How does a binder grip a surface that offers few large side chains to hold? This site on a divalent cation tolerance protein from Roseobacteraceae is built from helices and loops rich in alanine, glycine and proline, interspersed with charged residues. A nanobody must fit the small nonpolar groups while accommodating the charges beside them.

Target sequence: MTVPAPADRYAIESGTILVVEVPASTATRVRRAIEDAAGLGYGDYDRVSFTSAEGIQRFRTLPTARNPATEDVVEARVLSLRVFLPDAALEPALRAIYATHPYEEPVILLSPGHRALHRRGLDEDNPNRLWNGPAPDWID

Starting nanobody: EVQLVESGGGVVQPGGSLRLSCVASRIRVRRNPWAWYRQTPGNQRDWLATITISGATYYADSVKGRFTVSRDNAKNTVYLQMNSLRPEDTALYYCRDLNRDYWGQGTLVTVSS

Predicted starting complex, target first:
């Protein structure tokens, strides 16, 4: 697998993209547990994650599960919580999820991946950037 | 400018021990998880050990049982105790605050007879 080369404008870091599906009612608890375990630094920011809108998780419970078996597919509403984890953070994050997630078997997907990190001190006179102004650059 | 200072590196014989220190001056170590890495010339930094806010510790397989990460919140210092050192442990060692995307200057460990 080819690692993208860094450039004068950005650095590249390899790690793991983690997505966990979590009910909305417990999403904040699980997210905070990951933040405390893993830091989730991203450049000059920390506790960086993405939470999706609600989707539908589908499954049947088999007779071997602790939950009652189901004949039909269950549809449950969950959010996807996505974070990037350097090597140092993978096991702490996974253990935090298992410690706080409400499900017997949480859906956790792991993909090897890379992220780009901006290099400071460049592009500071670009009029197309919200952060070149006096206000915060995010839109609430 | 740099708020992390690694120290404690040096030259040691195989089988010896060293304790590395990472002193933070503007960051309270108790508030963030911390990690140790090492790097040899021409290679990426390798993760070695992590200590979480709660004090739980995690180790790469290559150092498990030989290295111990710890912290002293009163001294605002993170430590890496390295025992049973081998020539392949020769590297530049860095600490990392996992809430931040920057590194200290590193401290050199050389394991040779």
């Amino acid at each position: 697998m080819t690692v993208p080369a860094p450039a004068d404008r950005y650095a590249i870091e390899s790690g793991t993209i983690l997505v966990v599906e979590v009910p909305a009612s417990t999403a904040t608890r699980v997210r905070r547990a990951i933040e405390d375990a893993a830091g989730l630094g991203y450049g000059d920011y920390d506790r960086v994650s993405f939470t999706s809108a609600e989707g539908i998780q589908r499954f049947r419970t088999l007779p071997t599960a602790r939950n009652p078996a189901t004949e039909d597919v269950v549809e449950a509403r969950v959010l996807s919580l996505r974070v990037f984890l350097p090597d140092a953070a993978l096991e702490p994050a996974l253990r935090a999820i298992y410690a706080t997630h409400p499900y017997e078997e949480p859906v956790i997907l792991l993909s090897p991946g890379h992220r780009a990190l901006h290099r400071r001190g460049l592009d500071e006179d670009n009029p197309n950037r919200l952060w070149n102004g006096p206000a915060p650059d995010w839109i609430d | 400018e740099v708020q992390l200072v690694e120290s404690g590196g040096g030259v040691v014989q195989p089988g010896g021990s060293l304790r590395l220190s990472c002193v933070a001056s503007r960051i309270r170590v108790r508030r963030n998880p911390w990690a140790w890495y090492r790097q040899t010339p021409g290679n990426q930094r390798d993760w070695l050990a992590t200590i979480t806010i709660s004090g739980a510790t995690y180790y790469a397989d290559s150092v498990k049982g030989r290295f111990t990460v710890s912290r002293d919140n009163a001294k605002n210092t993170v430590y890496l105790q390295m025992n049973s050192l081998r020539p392949e442990d020769t590297a530049l060692y860095y600490c990392r605050d996992l809430n931040r995307d920057y590194w200290g200057q590193g401290t050199l460990v050389t394991v040779s007879s």

Structures and outcomes are all computed, and no statement about binding has been checked by experiment. Numbering runs sequentially along each chain, without an antibody scheme. Every mutation is in the nanobody, and each mutant is compared with the template, the best design so far.

## Mutant 1

What happens with p.Pro33Phe/p.Asp101His, in CDR1 and CDR3?

Result: The pair is expected to reduce affinity greatly. In the template, Pro33 rests on target Ala37, Ala38 and Gly39, while Asp101 touches target Gly43 and lies near the like-charged Glu13. The mutant has no reliable pose. Phenylalanine may be too bulky here, but either mutation could be responsible.

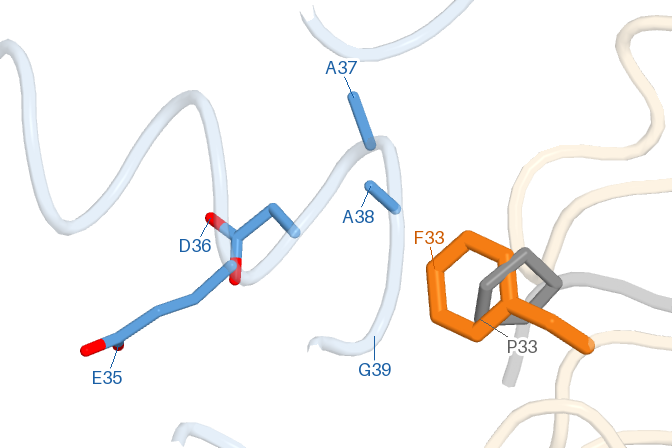
Position 33 in p.Pro33Phe beside target Glu35 to Gly39, with the old side chain gray, the new one orange and target residues blue. The close-ups each come from a single predicted structure, whose polar contacts are dashed; the text counts only contacts that most of the models share.

## Mutant 2

How does p.Tyr58Ile fare in CDR2?

Result: It is expected to reduce affinity. Tyr58 spans target Glu91, Pro92 and Arg95, whereas isoleucine reaches only Arg95. The nanobody shifts, and its hydrogen bond to the target Ala88 backbone passes from Thr50 to Tyr37. A branched chain seems a poor substitute for a broad ring.

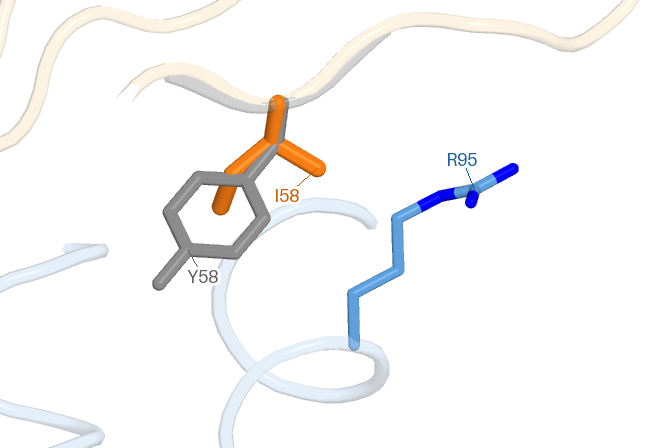
The p.Tyr58Ile site and target Arg95, with the old binder laid onto the new pose.

## Mutant 3

What does p.Asn99Thr do in CDR3?

Result: A reduction in affinity is expected. Asn99 touches target Gly39 and hydrogen-bonds to Asp46. Threonine keeps only the Gly39 contact, and the pose moves. Its hydroxyl probably cannot reach as far as the asparagine amide.

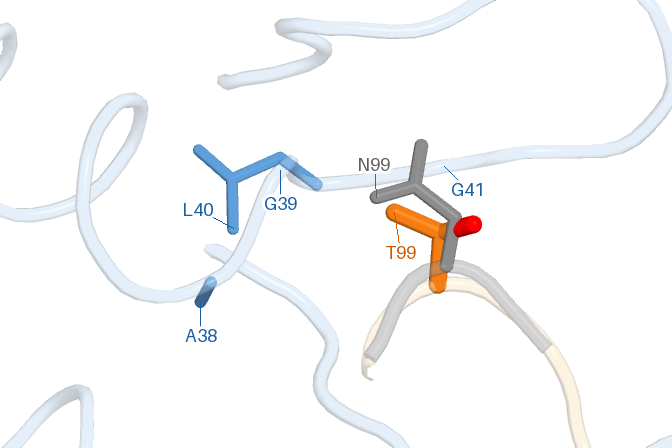
The p.Asn99Thr site near target Ala38 to Gly41, with the old binder laid onto the new pose.

## Mutant 4

What follows from p.Tyr58Asn in CDR2?

Result: This mutation is expected to reduce affinity. Asparagine holds none of tyrosine's contacts with target Glu91, Pro92 and Arg95 steadily, and the nanobody repositions. Polarity alone apparently cannot replace the ring's packing surface.

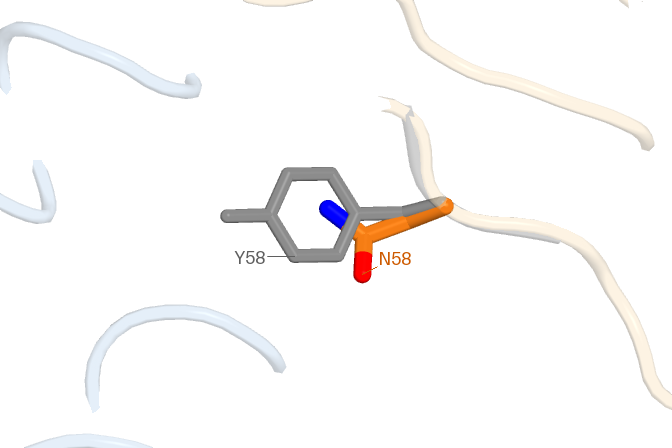
The p.Tyr58Asn site, with the old binder laid onto the new pose and no target residue near enough to draw.

## Mutant 5

How do two CDR2 leucines, p.Thr52Leu/p.Tyr58Leu, compare with the template?

Result: Affinity is expected to fall sharply. Both original residues lean on target Pro92, and the mutant cannot be placed with confidence. Losing the ring at 58 plausibly contributes, though crowding at 52 may too.

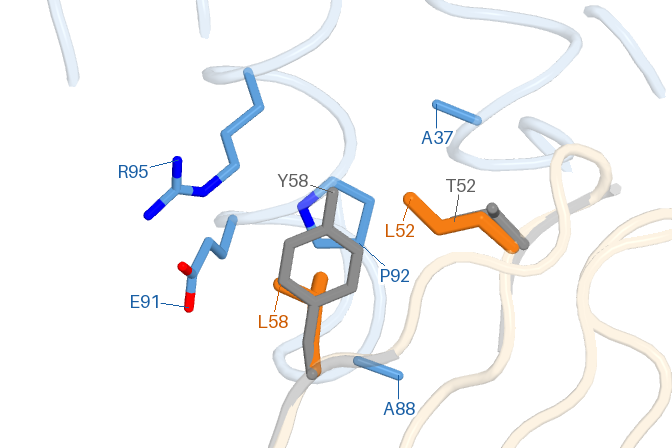
The p.Thr52Leu/p.Tyr58Leu sites laid onto the template's pose, near target Ala37, Ala88, Glu91, Pro92 and Arg95.

## Mutant 6

What is the effect of p.Leu98Ala/p.Arg100Tyr in CDR3?

Result: These mutations are expected to reduce affinity severely. Leu98 packs against target Ala88 and makes a backbone hydrogen bond with Gly41. Alanine merely grazes Ala38, Pro86 and Ala88, and the pose shifts. Arg100 only brushes the target and Tyr100 finds no lasting contact, so leucine is the likelier loss, although it is not tested alone.

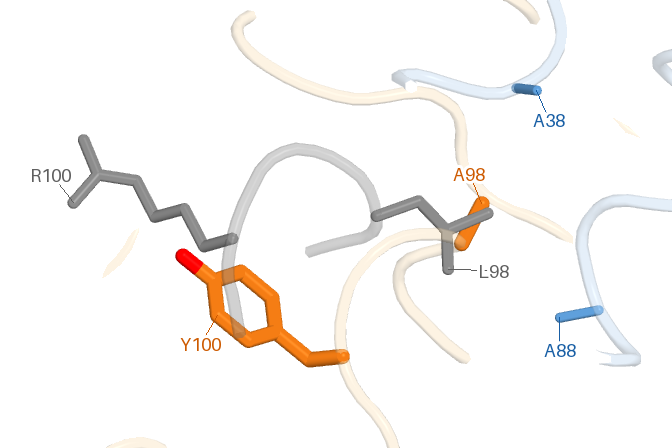
The p.Leu98Ala/p.Arg100Tyr mutant near target Ala38 and Ala88.

## Mutant 7

How does the design respond to p.Tyr58Phe in CDR2?

Result: The mutation is expected to enhance affinity, and this mutant becomes the template. Phenylalanine retains the contacts with target Glu91, Pro92 and Arg95, while binder Thr52 trades target Pro92 for Ala37. The ring thus appears sufficient. The contacts do not clearly explain the gain, though dropping the hydroxyl may lower the cost of shedding water.

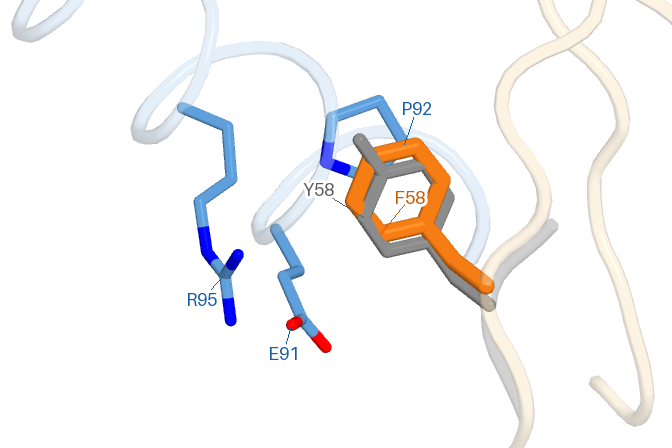
The p.Tyr58Phe site beside target Glu91, Pro92 and Arg95.

## Mutant 8

What comes of p.Ala35Pro/p.Phe58His, in CDR1 and CDR2?

Result: A large reduction in affinity is expected, and no dependable pose emerges. Binder Ala35 only skims target Ala88, but proline could distort the backbone there. Histidine offers target Glu91, Pro92 and Arg95 a smaller, more polar ring. The two effects cannot be separated.

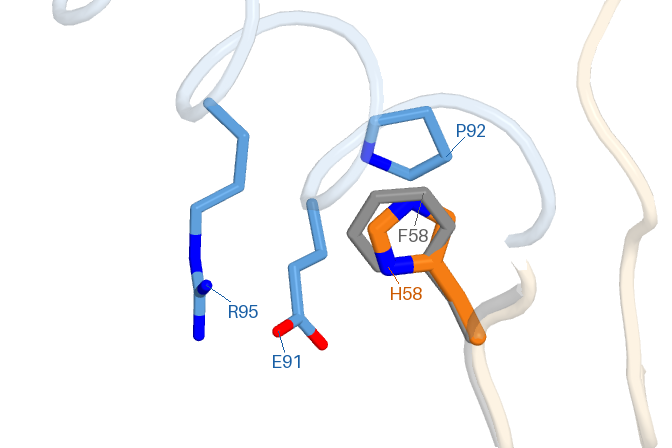
The p.Phe58His site laid onto the template's pose, near target Glu91, Pro92 and Arg95.

## Mutant 9

What do two CDR3 carboxylates, p.Leu98Glu/p.Asn99Asp, do?

Result: They are expected to reduce affinity greatly. No trustworthy pose remains. Glutamate would put charge where leucine meets target Ala88, and aspartate would replace the hydrogen-bond donor to target Asp46 with a like charge. Either could be costly.

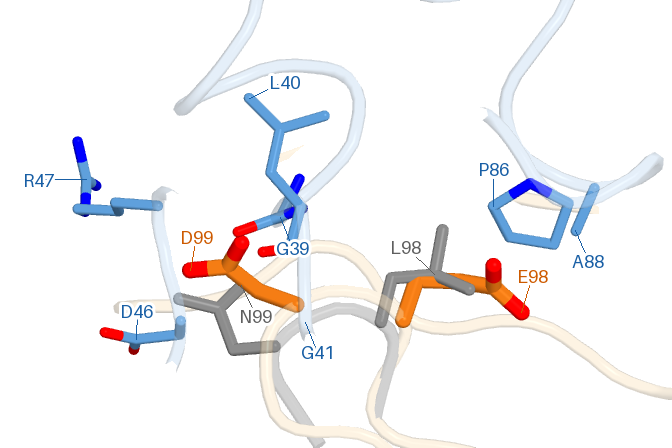
The p.Leu98Glu/p.Asn99Asp sites laid onto the template's pose, near target Gly39 to Gly41, Asp46, Arg47, Pro86 and Ala88.

## Mutant 10

How does p.Thr52Val/p.Leu98Tyr fare, spanning CDR2 and CDR3?

Result: Affinity is expected to drop steeply, with the pose left uncertain. Valine matches the size of Thr52, which touches target Ala37, but lacks its hydroxyl. Tyrosine may overfill leucine's space beside target Ala88. Neither mutation is isolated.

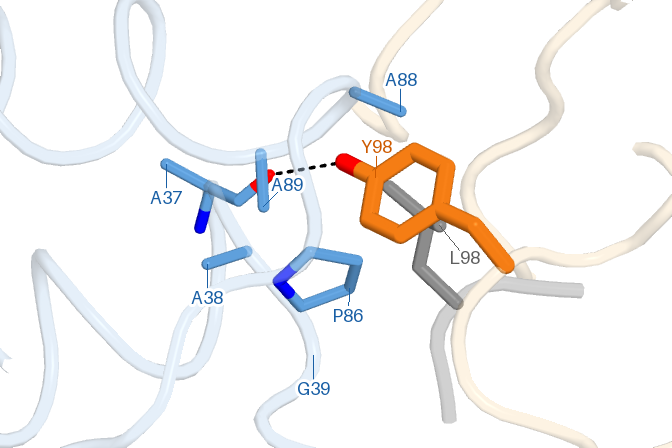
The p.Leu98Tyr site among target Ala37 to Gly39, Pro86, Ala88 and Ala89.

## Mutant 11

What happens with p.Ile53Lys/p.Arg96His, in CDR2 and CDR3?

Result: Together they are expected to enhance affinity, and both enter the template. Lys53 keeps isoleucine's packing on target Asp36 and adds a salt bridge to it, despite the nearby target Arg47. His96 has no stable contact, giving up arginine's salt bridge with target Glu13 and packing on Pro86, but also its repulsion from Arg115. The new ion pair, the relieved repulsion or both may account for the gain.

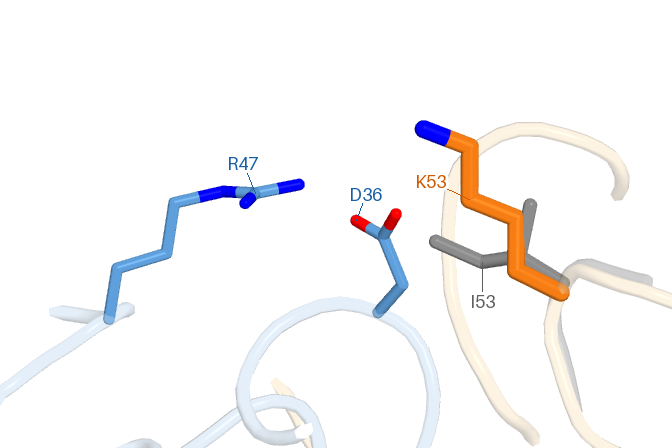
The p.Ile53Lys site with target Asp36 and Arg47.

## Mutant 12

What follows from p.Thr52Pro/p.Leu98Pro, in CDR2 and CDR3?

Result: The prolines are expected to reduce affinity drastically. In this template, Thr52 bridges target Ala37 and Pro92, and Leu98 bridges Ala38 and Ala88 while bonding to Gly41 through its backbone. The mutant has no credible pose. Proline restricts the backbone and lacks an amide hydrogen, which could upset either loop.

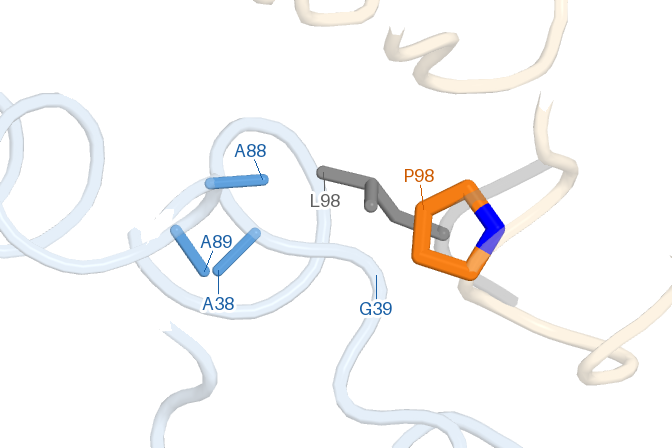
The p.Leu98Pro site laid onto the template's pose, near target Ala38, Gly39, Ala88 and Ala89.

## Mutant 13

What is the effect of p.Pro33Val in CDR1?

Result: Affinity is expected to stay about the same, so the template keeps proline. Valine covers the same target residues, Ala37, Ala38 and Gly39. Elsewhere, Lys53 gains a backbone hydrogen bond with target Asp36, and Leu98 loses touch with Ala38. Compact nonpolar shape seems to matter more than proline's ring.

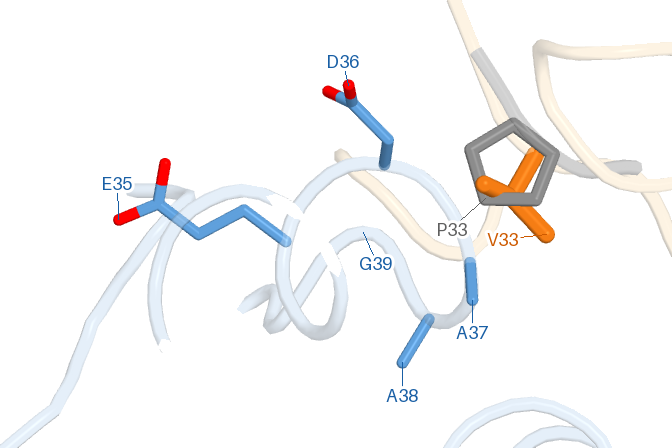
The p.Pro33Val site beside target Glu35 to Gly39.

## Mutant 14

How does p.Leu98Glu/p.Asn99Leu fare in CDR3?

Result: This combination is expected to reduce affinity greatly, and its placement is unreliable. Glutamate would bring charge to target Ala38 and Ala88, while leucine's side chain cannot hydrogen-bond to Asp46. Each position presumably receives the wrong polarity.

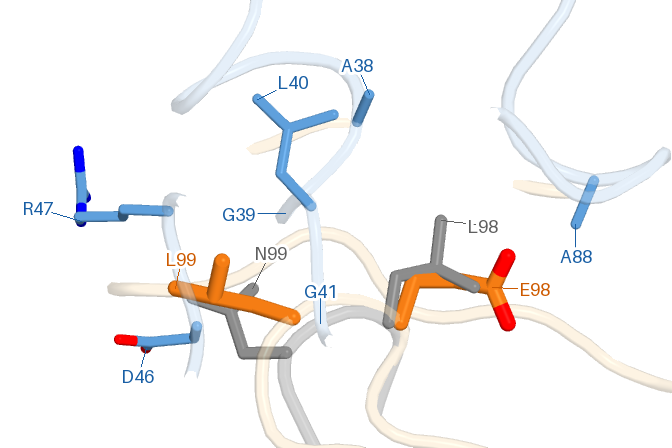
The p.Leu98Glu/p.Asn99Leu sites laid onto the template's pose, near target Ala38 to Gly41, Asp46, Arg47 and Ala88.

## Mutant 15

What does p.Pro33Arg do in CDR1?

Result: A steep loss of affinity is expected. This single mutation leaves no convincing pose. Target Ala37, Ala38 and Gly39 accommodate proline or valine, but probably offer too little room for a long, charged side chain.

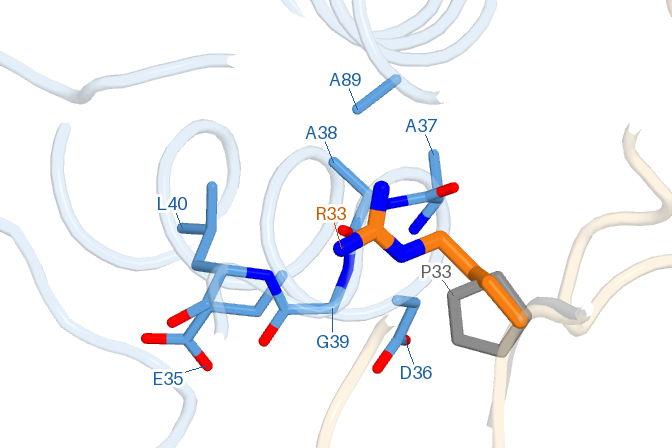
The p.Pro33Arg site laid onto the template's pose, near target Glu35 to Leu40 and Ala89.

## Mutant 16

What comes of p.Pro33Tyr/p.Thr52Trp, in CDR1 and CDR2?

Result: The two aromatics are expected to reduce affinity sharply. Both replace small residues that touch target Ala37, and the complex can no longer be modelled confidently. Crowding is a reasonable inference, though each mutation's share is unknown.

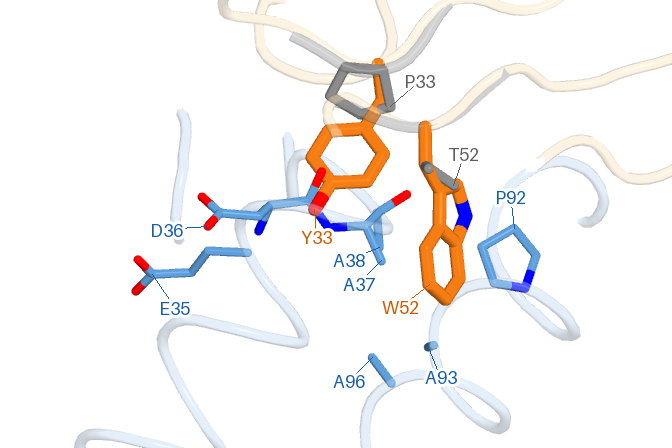
The p.Pro33Tyr/p.Thr52Trp sites laid onto the template's pose, near target Glu35 to Ala38, Pro92, Ala93 and Ala96.

## The final template

The best design is mutant 11, carrying p.Ile53Lys/p.Tyr58Phe/p.Arg96His. Its interface is confidently predicted, and it is expected to bind more tightly than the starting nanobody.

Final sequence: EVQLVESGGGVVQPGGSLRLSCVASRIRVRRNPWAWYRQTPGNQRDWLATITKSGATFYADSVKGRFTVSRDNAKNTVYLQMNSLRPEDTALYYCHDLNRDYWGQGTLVTVSS

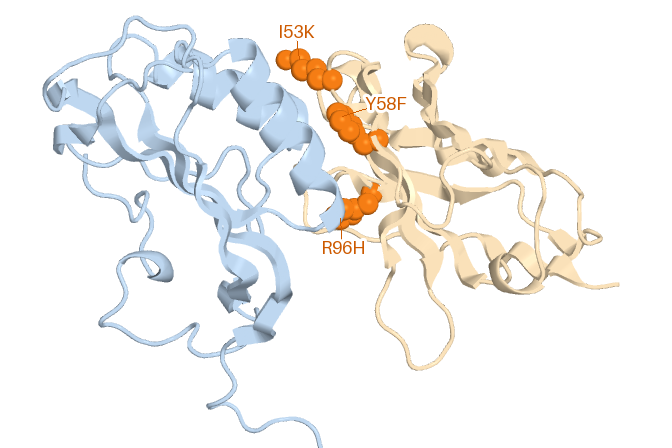
The whole final complex, with the target pale blue, the binder pale orange and the side chains that differ from the start as orange spheres.

## What the target wants

The predictions favor close nonpolar packing with well-placed polar partners. Binder position 33 suits a compact proline or valine against target Ala37 to Gly39. Position 58 prefers an aromatic ring across target Glu91, Pro92 and Arg95, with phenylalanine ahead of tyrosine. Binder Tyr37, Trp47, Thr50 and Leu98 gather around target Ala88, and Thr52 sits between Ala37 and Pro92.

Among polar contacts, the models favor binder Asn99 facing target Asp46, and Lys53 facing target Asp36, although lysine's benefit is seen only together with His96.

The predictions disfavor arginine at 33, isoleucine or asparagine at 58, and threonine at 99. Aromatics at 33 and every replacement tried for Thr52 or Leu98 also fare poorly, but only as parts of double mutants, so those warnings are less certain.